Client: An isoleucine sits among the acidic and polar side chains of this site, on a thioredoxin-dependent peroxiredoxin from Halococcus. The target sequence is: MPQVGQTAPAFSLQNQDGESVSLSEFEGQRTVLYFYPKAGTEGCTIEANNFGDAFDEFEQHDAQVLGVSTDSVADLAAFRDDEELPFTLLSDEDGSVAEKYDSAGDGTALRNTFVIGPNGDIEAVYEDVSPGEHAEQVLDDVAAREVA

The starting design, a 93-residue minibinder, is: SEEERKELKRIVMRAVRLMQMPYPEHTIDYFLASKAAKRYLKNGRLSKEDIEIVKKAIRILEEKIKEMEEGSEEHRFGRMLLAFLREIVRRSQ

In silico complex, binder last:
Amino acid sequence: MPQVGQTAPAFSLQNQDGESVSLSEFEGQRTVLYFYPKAGTEGCTIEANNFGDAFDEFEQHDAQVLGVSTDSVADLAAFRDDEELPFTLLSDEDGSVAEKYDSAGDGTALRNTFVIGPNGDIEAVYEDVSPGEHAEQVLDDVAAREVA
Amino acid sequence: SEEERKELKRIVMRAVRLMQMPYPEHTIDYFLASKAAKRYLKNGRLSKEDIEIVKKAIRILEEKIKEMEEGSEEHRFGRMLLAFLREIVRRSQ
Repeated sequence: MPQVGQTAPAFSLQNQDGESVSLSEFEGQRTVLYFYPKAGTEGCTIEANNFGDAFDEFEQHDAQVLGVSTDSVADLAAFRDDEELPFTLLSDEDGSVAEKYDSAGDGTALRNTFVIGPNGDIEAVYEDVSPGEHAEQVLDDVAAREVA
Repeated sequence: SEEERKELKRIVMRAVRLMQMPYPEHTIDYFLASKAAKRYLKNGRLSKEDIEIVKKAIRILEEKIKEMEEGSEEHRFGRMLLAFLREIVRRSQ
């Protein structure tokens, strides 16, 4: 498990539009990198909507939200459209990025979240999170860090 | 105005997120009500199906508020959400 104070593992994945996105693109701002098992399921849909509804608030704190699952680009595009999600969804079909973050399960990603600071170091780790609670939990964390 | 709707939506959705705790106690009911609220803010009314979804959330929220400390932030957001949900039902009947 990557720990607080360590450099976040690098990656490059395709987003919901088939465009390559690298973690390094977000240097200089905070990144909320959350893993979830499967687009379109009840818990994942609740979690994504809560992050989406809070997205303007994350941006106010100079933070980006990246959702990572083992779904295909096509499935993520459908998920984005169905739920009108304003943030980036990343396709980790082979689970290799989930493995780097010790967040790989049985063919899907585990529900873990990493807060990555502007310098690329991990600031917080949330394991086995609850879909209904998590977006507000992370927003409070991100907001508190900006003060410091 | 569009700016006022956006701000109202933000406040309402934050109240929903606060009321979804603890998981999984009624989280799905609050989520469904949040989707109905978004449809109301977009369309200006609730469908018949959405009225029933929101009425269920109102009943759950009424009970949850009784358990909250008066003066707490959660109680204030709960009361604000309850007022909003009651109003959109009233305007849609």

How do they meet?

Consultant: Every structure and outcome here comes from computation, with nothing measured in an assay. That isoleucine is the target's Ile46. The binder's second helix covers it with Thr27 and Phe31, while Lys35 and Lys38 pair with the target's Glu83 and Asp53. The binder's first helix sets Arg10, Arg14 and Arg17 against the target's Glu57 and Glu136. Each step is compared with the incumbent, the best design so far.

Client: Is predicted binding preserved, improved, or reduced following Phe31→Leu in the binder?

Consultant: Greatly reduced. The ring of Phe31 lies against the target's Thr45, Ile46 and Asn49. With leucine, no reliable complex emerges, perhaps because it covers less of that patch.

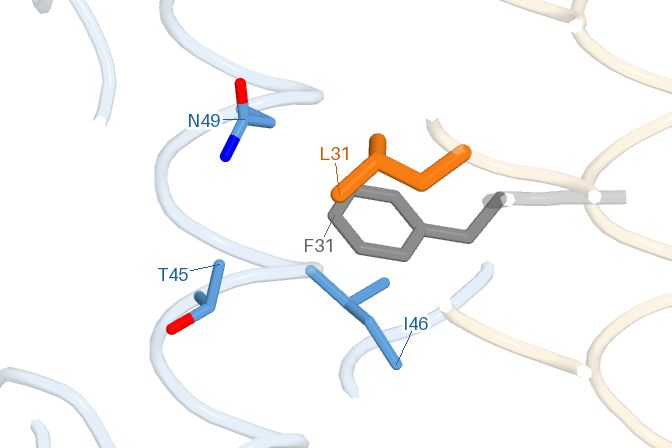
Phe31→Leu beside the target's Thr45, Ile46 and Asn49, with the old side chain gray, the new one orange and target residues blue. In every panel, a dashed line is a polar contact in that particular model; the text goes by what most predictions agree on, which may be fewer bonds.

Client: What is the expected affinity change for the Arg17→Asn variant?

Consultant: A large decrease. Arg17 rests on the target's Asn50 and Ala54 and forms salt bridges with Glu57 and Glu136. Short, neutral asparagine presumably cannot link those acids, and the binder's placement becomes uncertain.

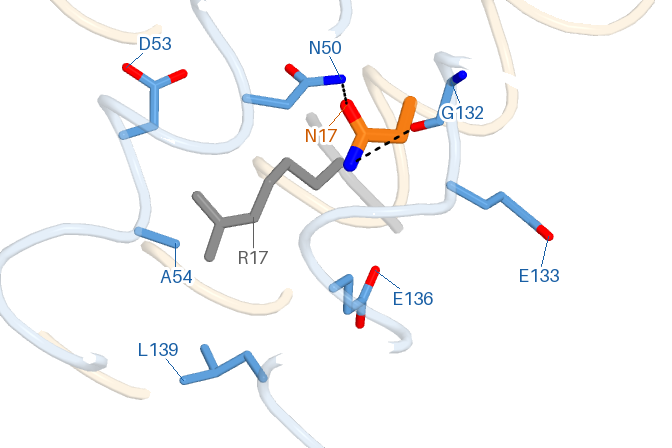
Arg17→Asn among target residues including Asn50, Ala54 and Glu136.

Client: Is the Phe31→Val variant predicted to bind more tightly than the incumbent?

Consultant: No; far more weakly, with no dependable pose. Valine is smaller still than leucine and probably leaves a gap over the target's Ile46.

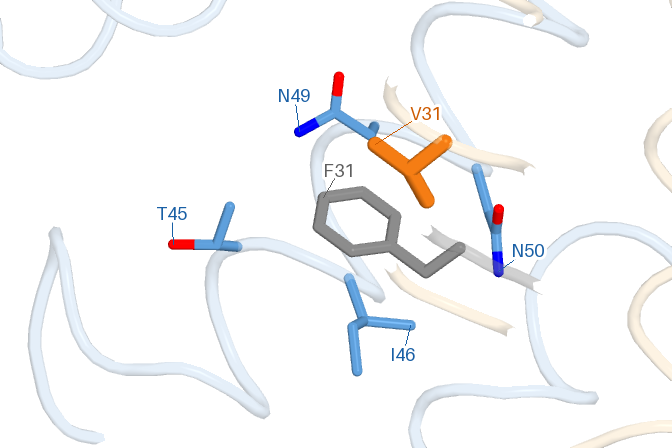
Phe31→Val near the target's Thr45, Ile46, Asn49 and Asn50.

Client: Is the modelled effect of Gln20→Arg on affinity positive, negative, or null?

Consultant: Strongly negative. Gln20, on the first helix, hydrogen-bonds to the target's Asn50 and nestles against Gly132. Arginine leaves the docking unresolved. Its charge suits an acidic target in general, but this spot may be too snug for it.

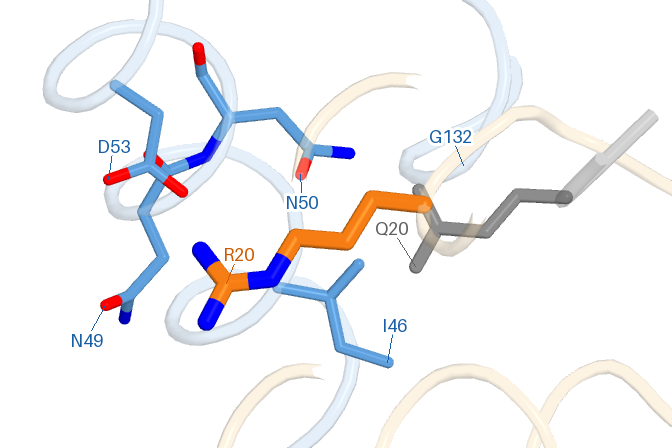
Gln20→Arg laid onto the earlier pose, near the target's Asn50, Asp53 and Gly132.

Client: Briefly: Phe31→Met and predicted binding?

Consultant: Impairs it severely, and no trustworthy complex forms. Methionine is long and hydrophobic, but a flexible chain seems a poor substitute for a flat ring against the target's helix.

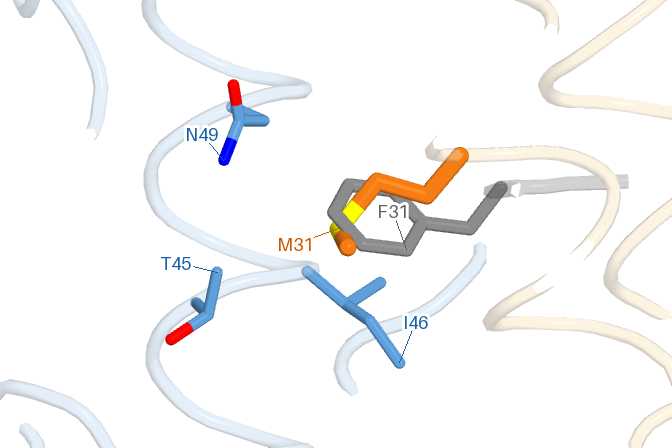
Phe31→Met facing the target's Thr45, Ile46 and Asn49.

Client: Does Phe31→Ile preserve, improve, or reduce computed binding?

Consultant: It reduces it sharply, again leaving the pose in doubt. Isoleucine keeps the greasy character but lacks the ring's breadth, so hydrophobicity alone appears insufficient.

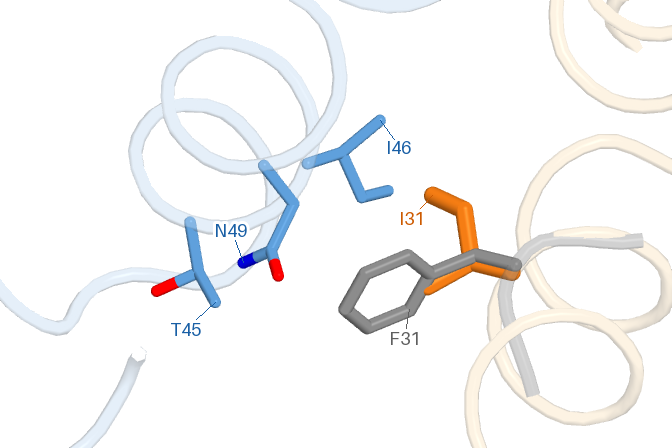
Phe31→Ile laid onto the earlier pose, by the target's Thr45, Ile46 and Asn49.

Client: What should happen to affinity with Ile28→Lys?

Consultant: A large predicted decrease. Ile28, on the second helix, leans on the target's Glu42. Lysine could in principle pair with that acid, yet no convincing arrangement appears. Contact with the glutamate's carbon stem may matter more than its charge.

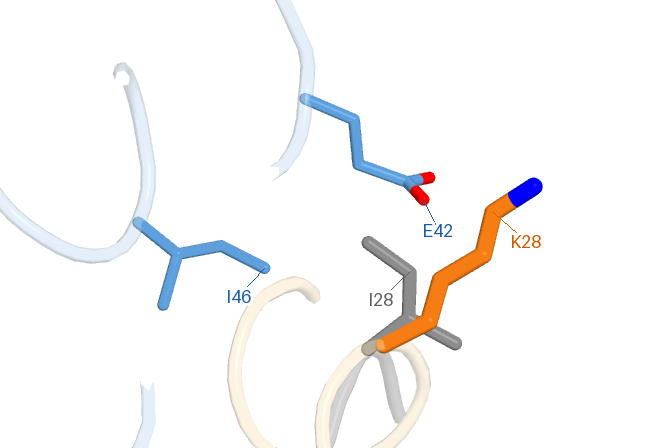
Ile28→Lys laid onto the earlier pose, near the target's Glu42 and Ile46.

Client: Does Met13→Gln bind more tightly than the incumbent in the prediction?

Consultant: No; binding is much weaker. Met13, on the first helix, lies across the target's Asp53. Glutamine has similar reach but a polar tip, and the complex loses definition, which suggests that methionine's nonpolar surface matters.

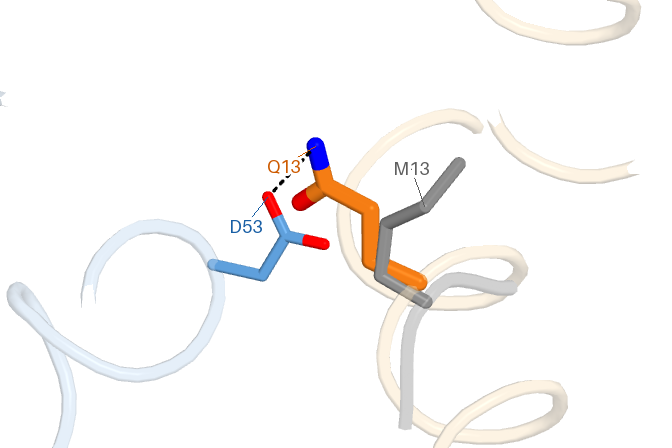
Met13→Gln next to the target's Asp53.

Client: Is the expected effect of Lys6→Leu positive, negative, or null?

Consultant: Negative, though less drastically so. Lys6, early in the first helix, only grazes the target's Asp56, and leucine makes no lasting contact. The backbone hydrogen bond from the binder's Tyr23 to the target's Glu133 also goes. Removing a positive charge near an acid may account for the decline.

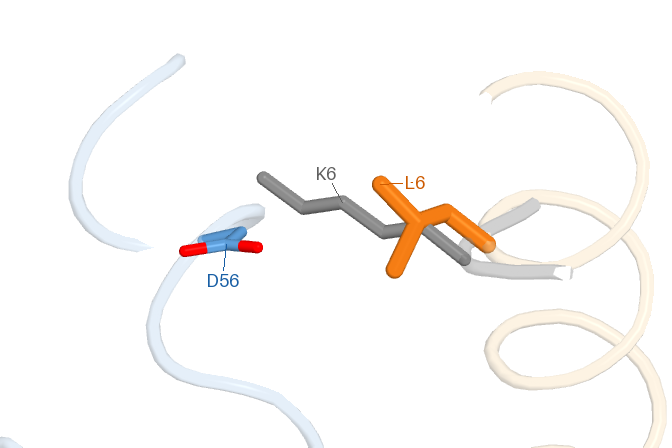
Lys6→Leu near the target's Asp56.

Client: In short, Ile28→Thr and modelled binding?

Consultant: Impairs it badly, with no settled pose. Threonine keeps isoleucine's branching but is smaller and more polar, so it probably covers the target's Glu42 less well.

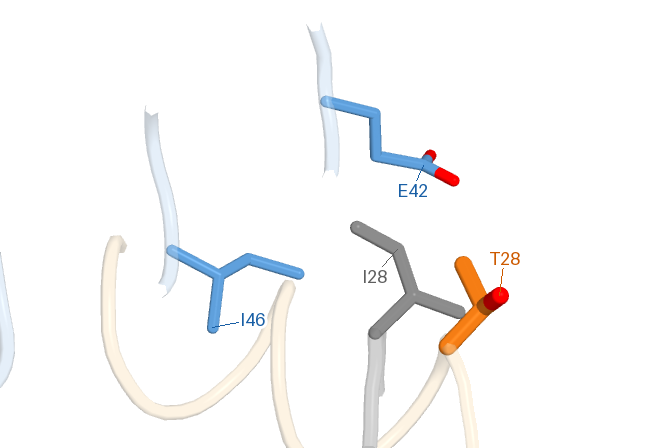
Ile28→Thr laid onto the earlier pose, beside the target's Glu42 and Ile46.

Client: After Gln20→Leu, is predicted binding preserved, improved, or reduced?

Consultant: Heavily reduced, and the binder cannot be placed with confidence. Leucine is close to glutamine in size but cannot hydrogen-bond to the target's Asn50, a likely reason for the loss.

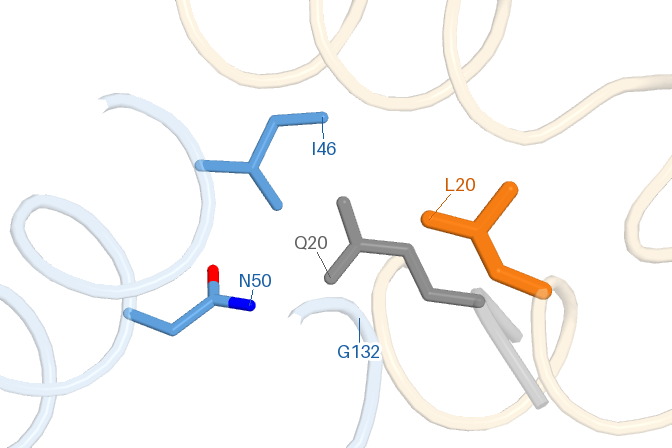
Gln20→Leu near the target's Ile46, Asn50 and Gly132.

Client: What affinity change is expected from Ile28→Tyr?

Consultant: A steep decrease, without a credible complex. A bulky ring does no better against the target's Glu42 than lysine or threonine, so the position seems to need isoleucine's compact, nonpolar shape.

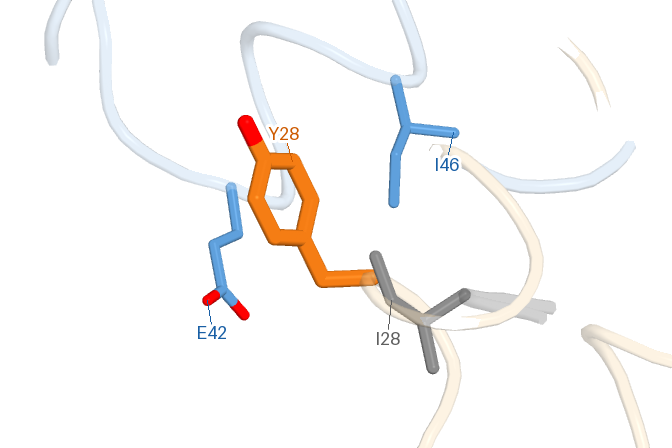
Ile28→Tyr by the target's Glu42 and Ile46.

Client: Would Phe31→Glu be predicted to bind more tightly than the incumbent?

Consultant: No; far more weakly, with no clear binding mode. It removes the ring from the target's Ile46 and brings negative charge to an already acidic surface, both plausibly harmful.

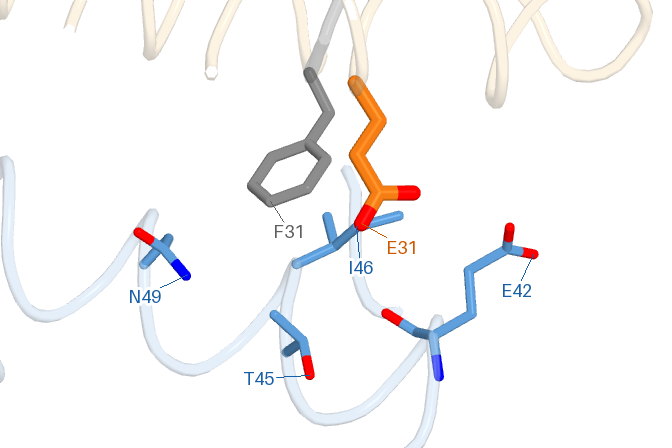
Phe31→Glu laid onto the earlier pose, near the target's Glu42, Thr45, Ile46 and Asn49.

Client: Positive, negative, or null: the computed effect of Met13→Ile?

Consultant: Very negative, and the docking is unreliable. Isoleucine is nonpolar but shorter and branched, so lying across the target's Asp53 may also take methionine's reach and flexibility. The starting design is still the incumbent.

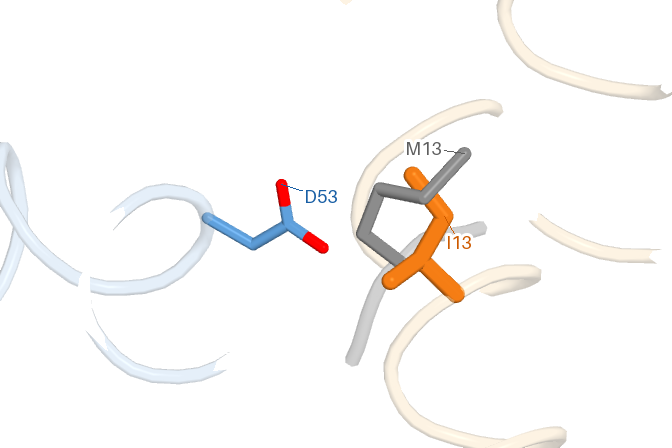
Met13→Ile next to the target's Asp53.

Client: Briefly: Pro22→Gly and expected binding?

Consultant: Improves it, and this variant becomes the incumbent. Pro22, at the end of the first helix, only brushes the target's Glu133, and glycine has no persistent contact. The binder's Lys38 gains a hydrogen bond to the target's Asn49, and its Lys42 a salt bridge with Glu84. Meanwhile the binder's Tyr23 loses its contacts with the target's Ser130, Pro131 and Glu133. A more flexible turn may let the helices settle better.

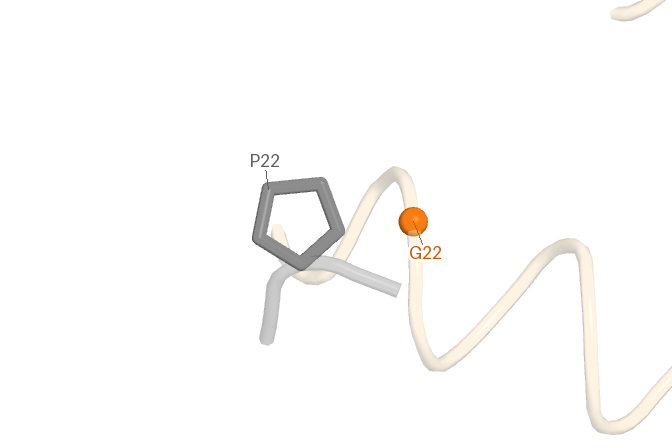
Pro22→Gly, with the old binder laid onto the new pose and no target residue close enough to draw.

Client: On that incumbent, is predicted binding preserved, improved, or reduced following Gln20→Ser?

Consultant: Greatly reduced. Serine loses the hydrogen bond to the target's Asn50 and scarcely reaches Gly132, and the binder's Lys38 lets go of the target's Asn49. Taken with arginine and leucine, this suggests that both glutamine's length and its amide count.

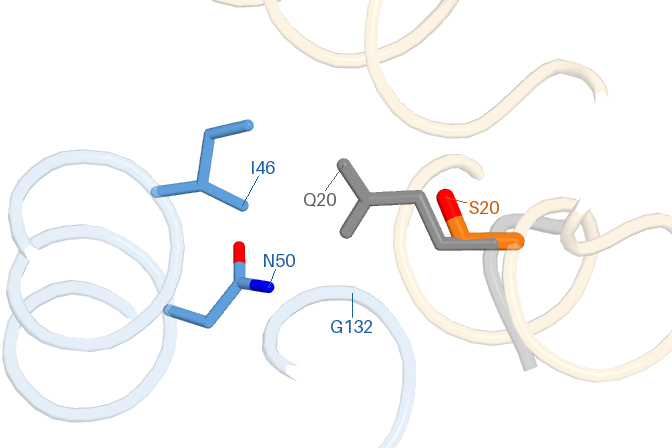
Gln20→Ser near the target's Ile46, Asn50 and Gly132.

Client: What is the expected affinity change for Tyr23→Gln?

Consultant: An increase, so it joins Pro22→Gly in the incumbent. By now Tyr23, in the loop between the first two helices, has no stable contact with the target, and glutamine makes none either. The salt bridge from the binder's Lys42 to the target's Glu84 disappears. The contacts do not explain this gain.

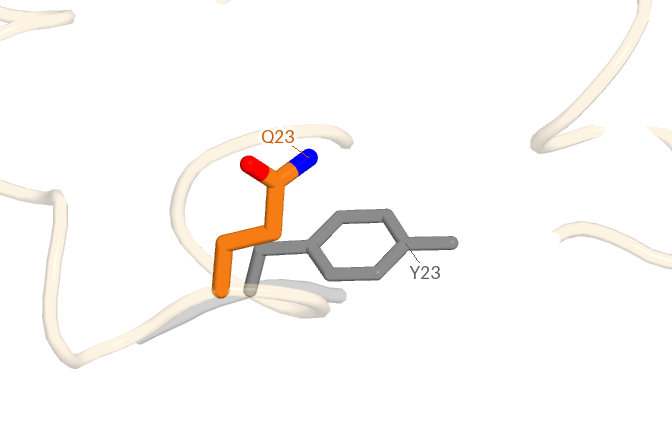
Tyr23→Gln, with no target residue near enough to draw.

Client: Is the Val54→Ala variant predicted to bind more tightly than the incumbent?

Consultant: No, binding is essentially unchanged, and the incumbent stays. Neither side chain at this third-helix position keeps contact with the target. The binder's Arg17 stops packing against the target's Glu136, at no evident cost.

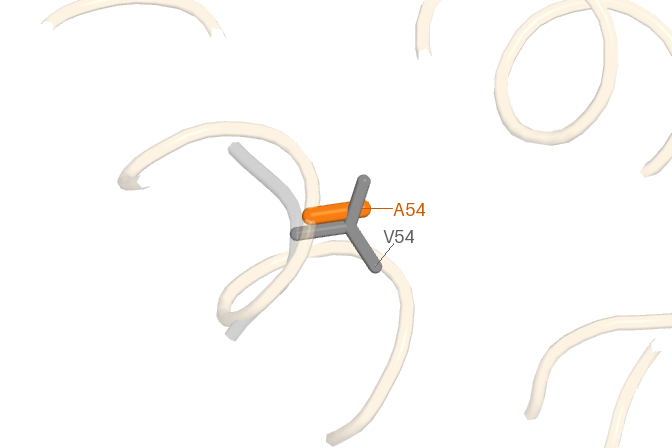
Val54→Ala, with no target residue within drawing range.

Client: Which design comes out best?

Consultant: The one carrying Pro22→Gly + Tyr23→Gln. Its interface is confidently modelled, and its predicted binding is far better than that of the start. Its sequence is: SEEERKELKRIVMRAVRLMQMGQPEHTIDYFLASKAAKRYLKNGRLSKEDIEIVKKAIRILEEKIKEMEEGSEEHRFGRMLLAFLREIVRRSQ

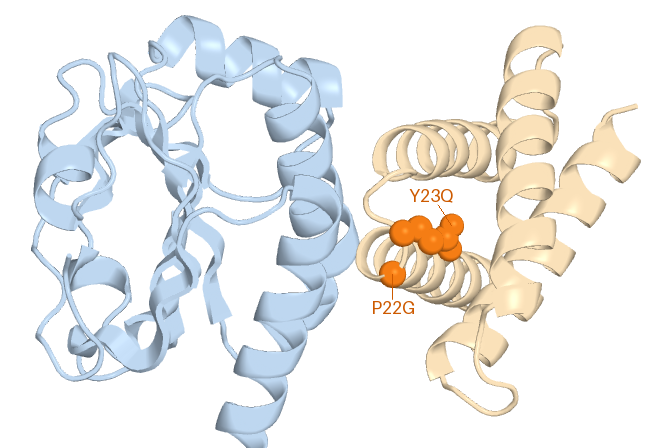
The final complex, with the target pale blue, the binder pale orange, and the changes Pro22→Gly + Tyr23→Gln as orange spheres.

Client: So what does this target want from a binder?

Consultant: The predictions favor closely fitted side chains backed by positive charge. On the binder, that means phenylalanine at 31 over the target's Thr45, Ile46 and Asn49, isoleucine at 28 against Glu42, and methionine at 13 across Asp53. It also means glutamine at 20 to hydrogen-bond with Asn50, and arginine at 17 to link Glu57 with Glu136.

Around them, the binder's Lys6 pairs with the target's Asp56 in the final model and seems worth keeping. Its Arg10, Arg14, Lys35 and Lys38 also form salt bridges, though no step tests them.

The predictions argue against trading the ring at 31 for an aliphatic or acidic side chain, shortening and neutralizing Arg17, or altering the shape or polarity at 13, 20 and 28. Even added positive charge fares poorly at 20 and 28. The room for improvement lies at the turn after the first helix, where glycine at 22 and then glutamine at 23 are favored although neither holds on to the target.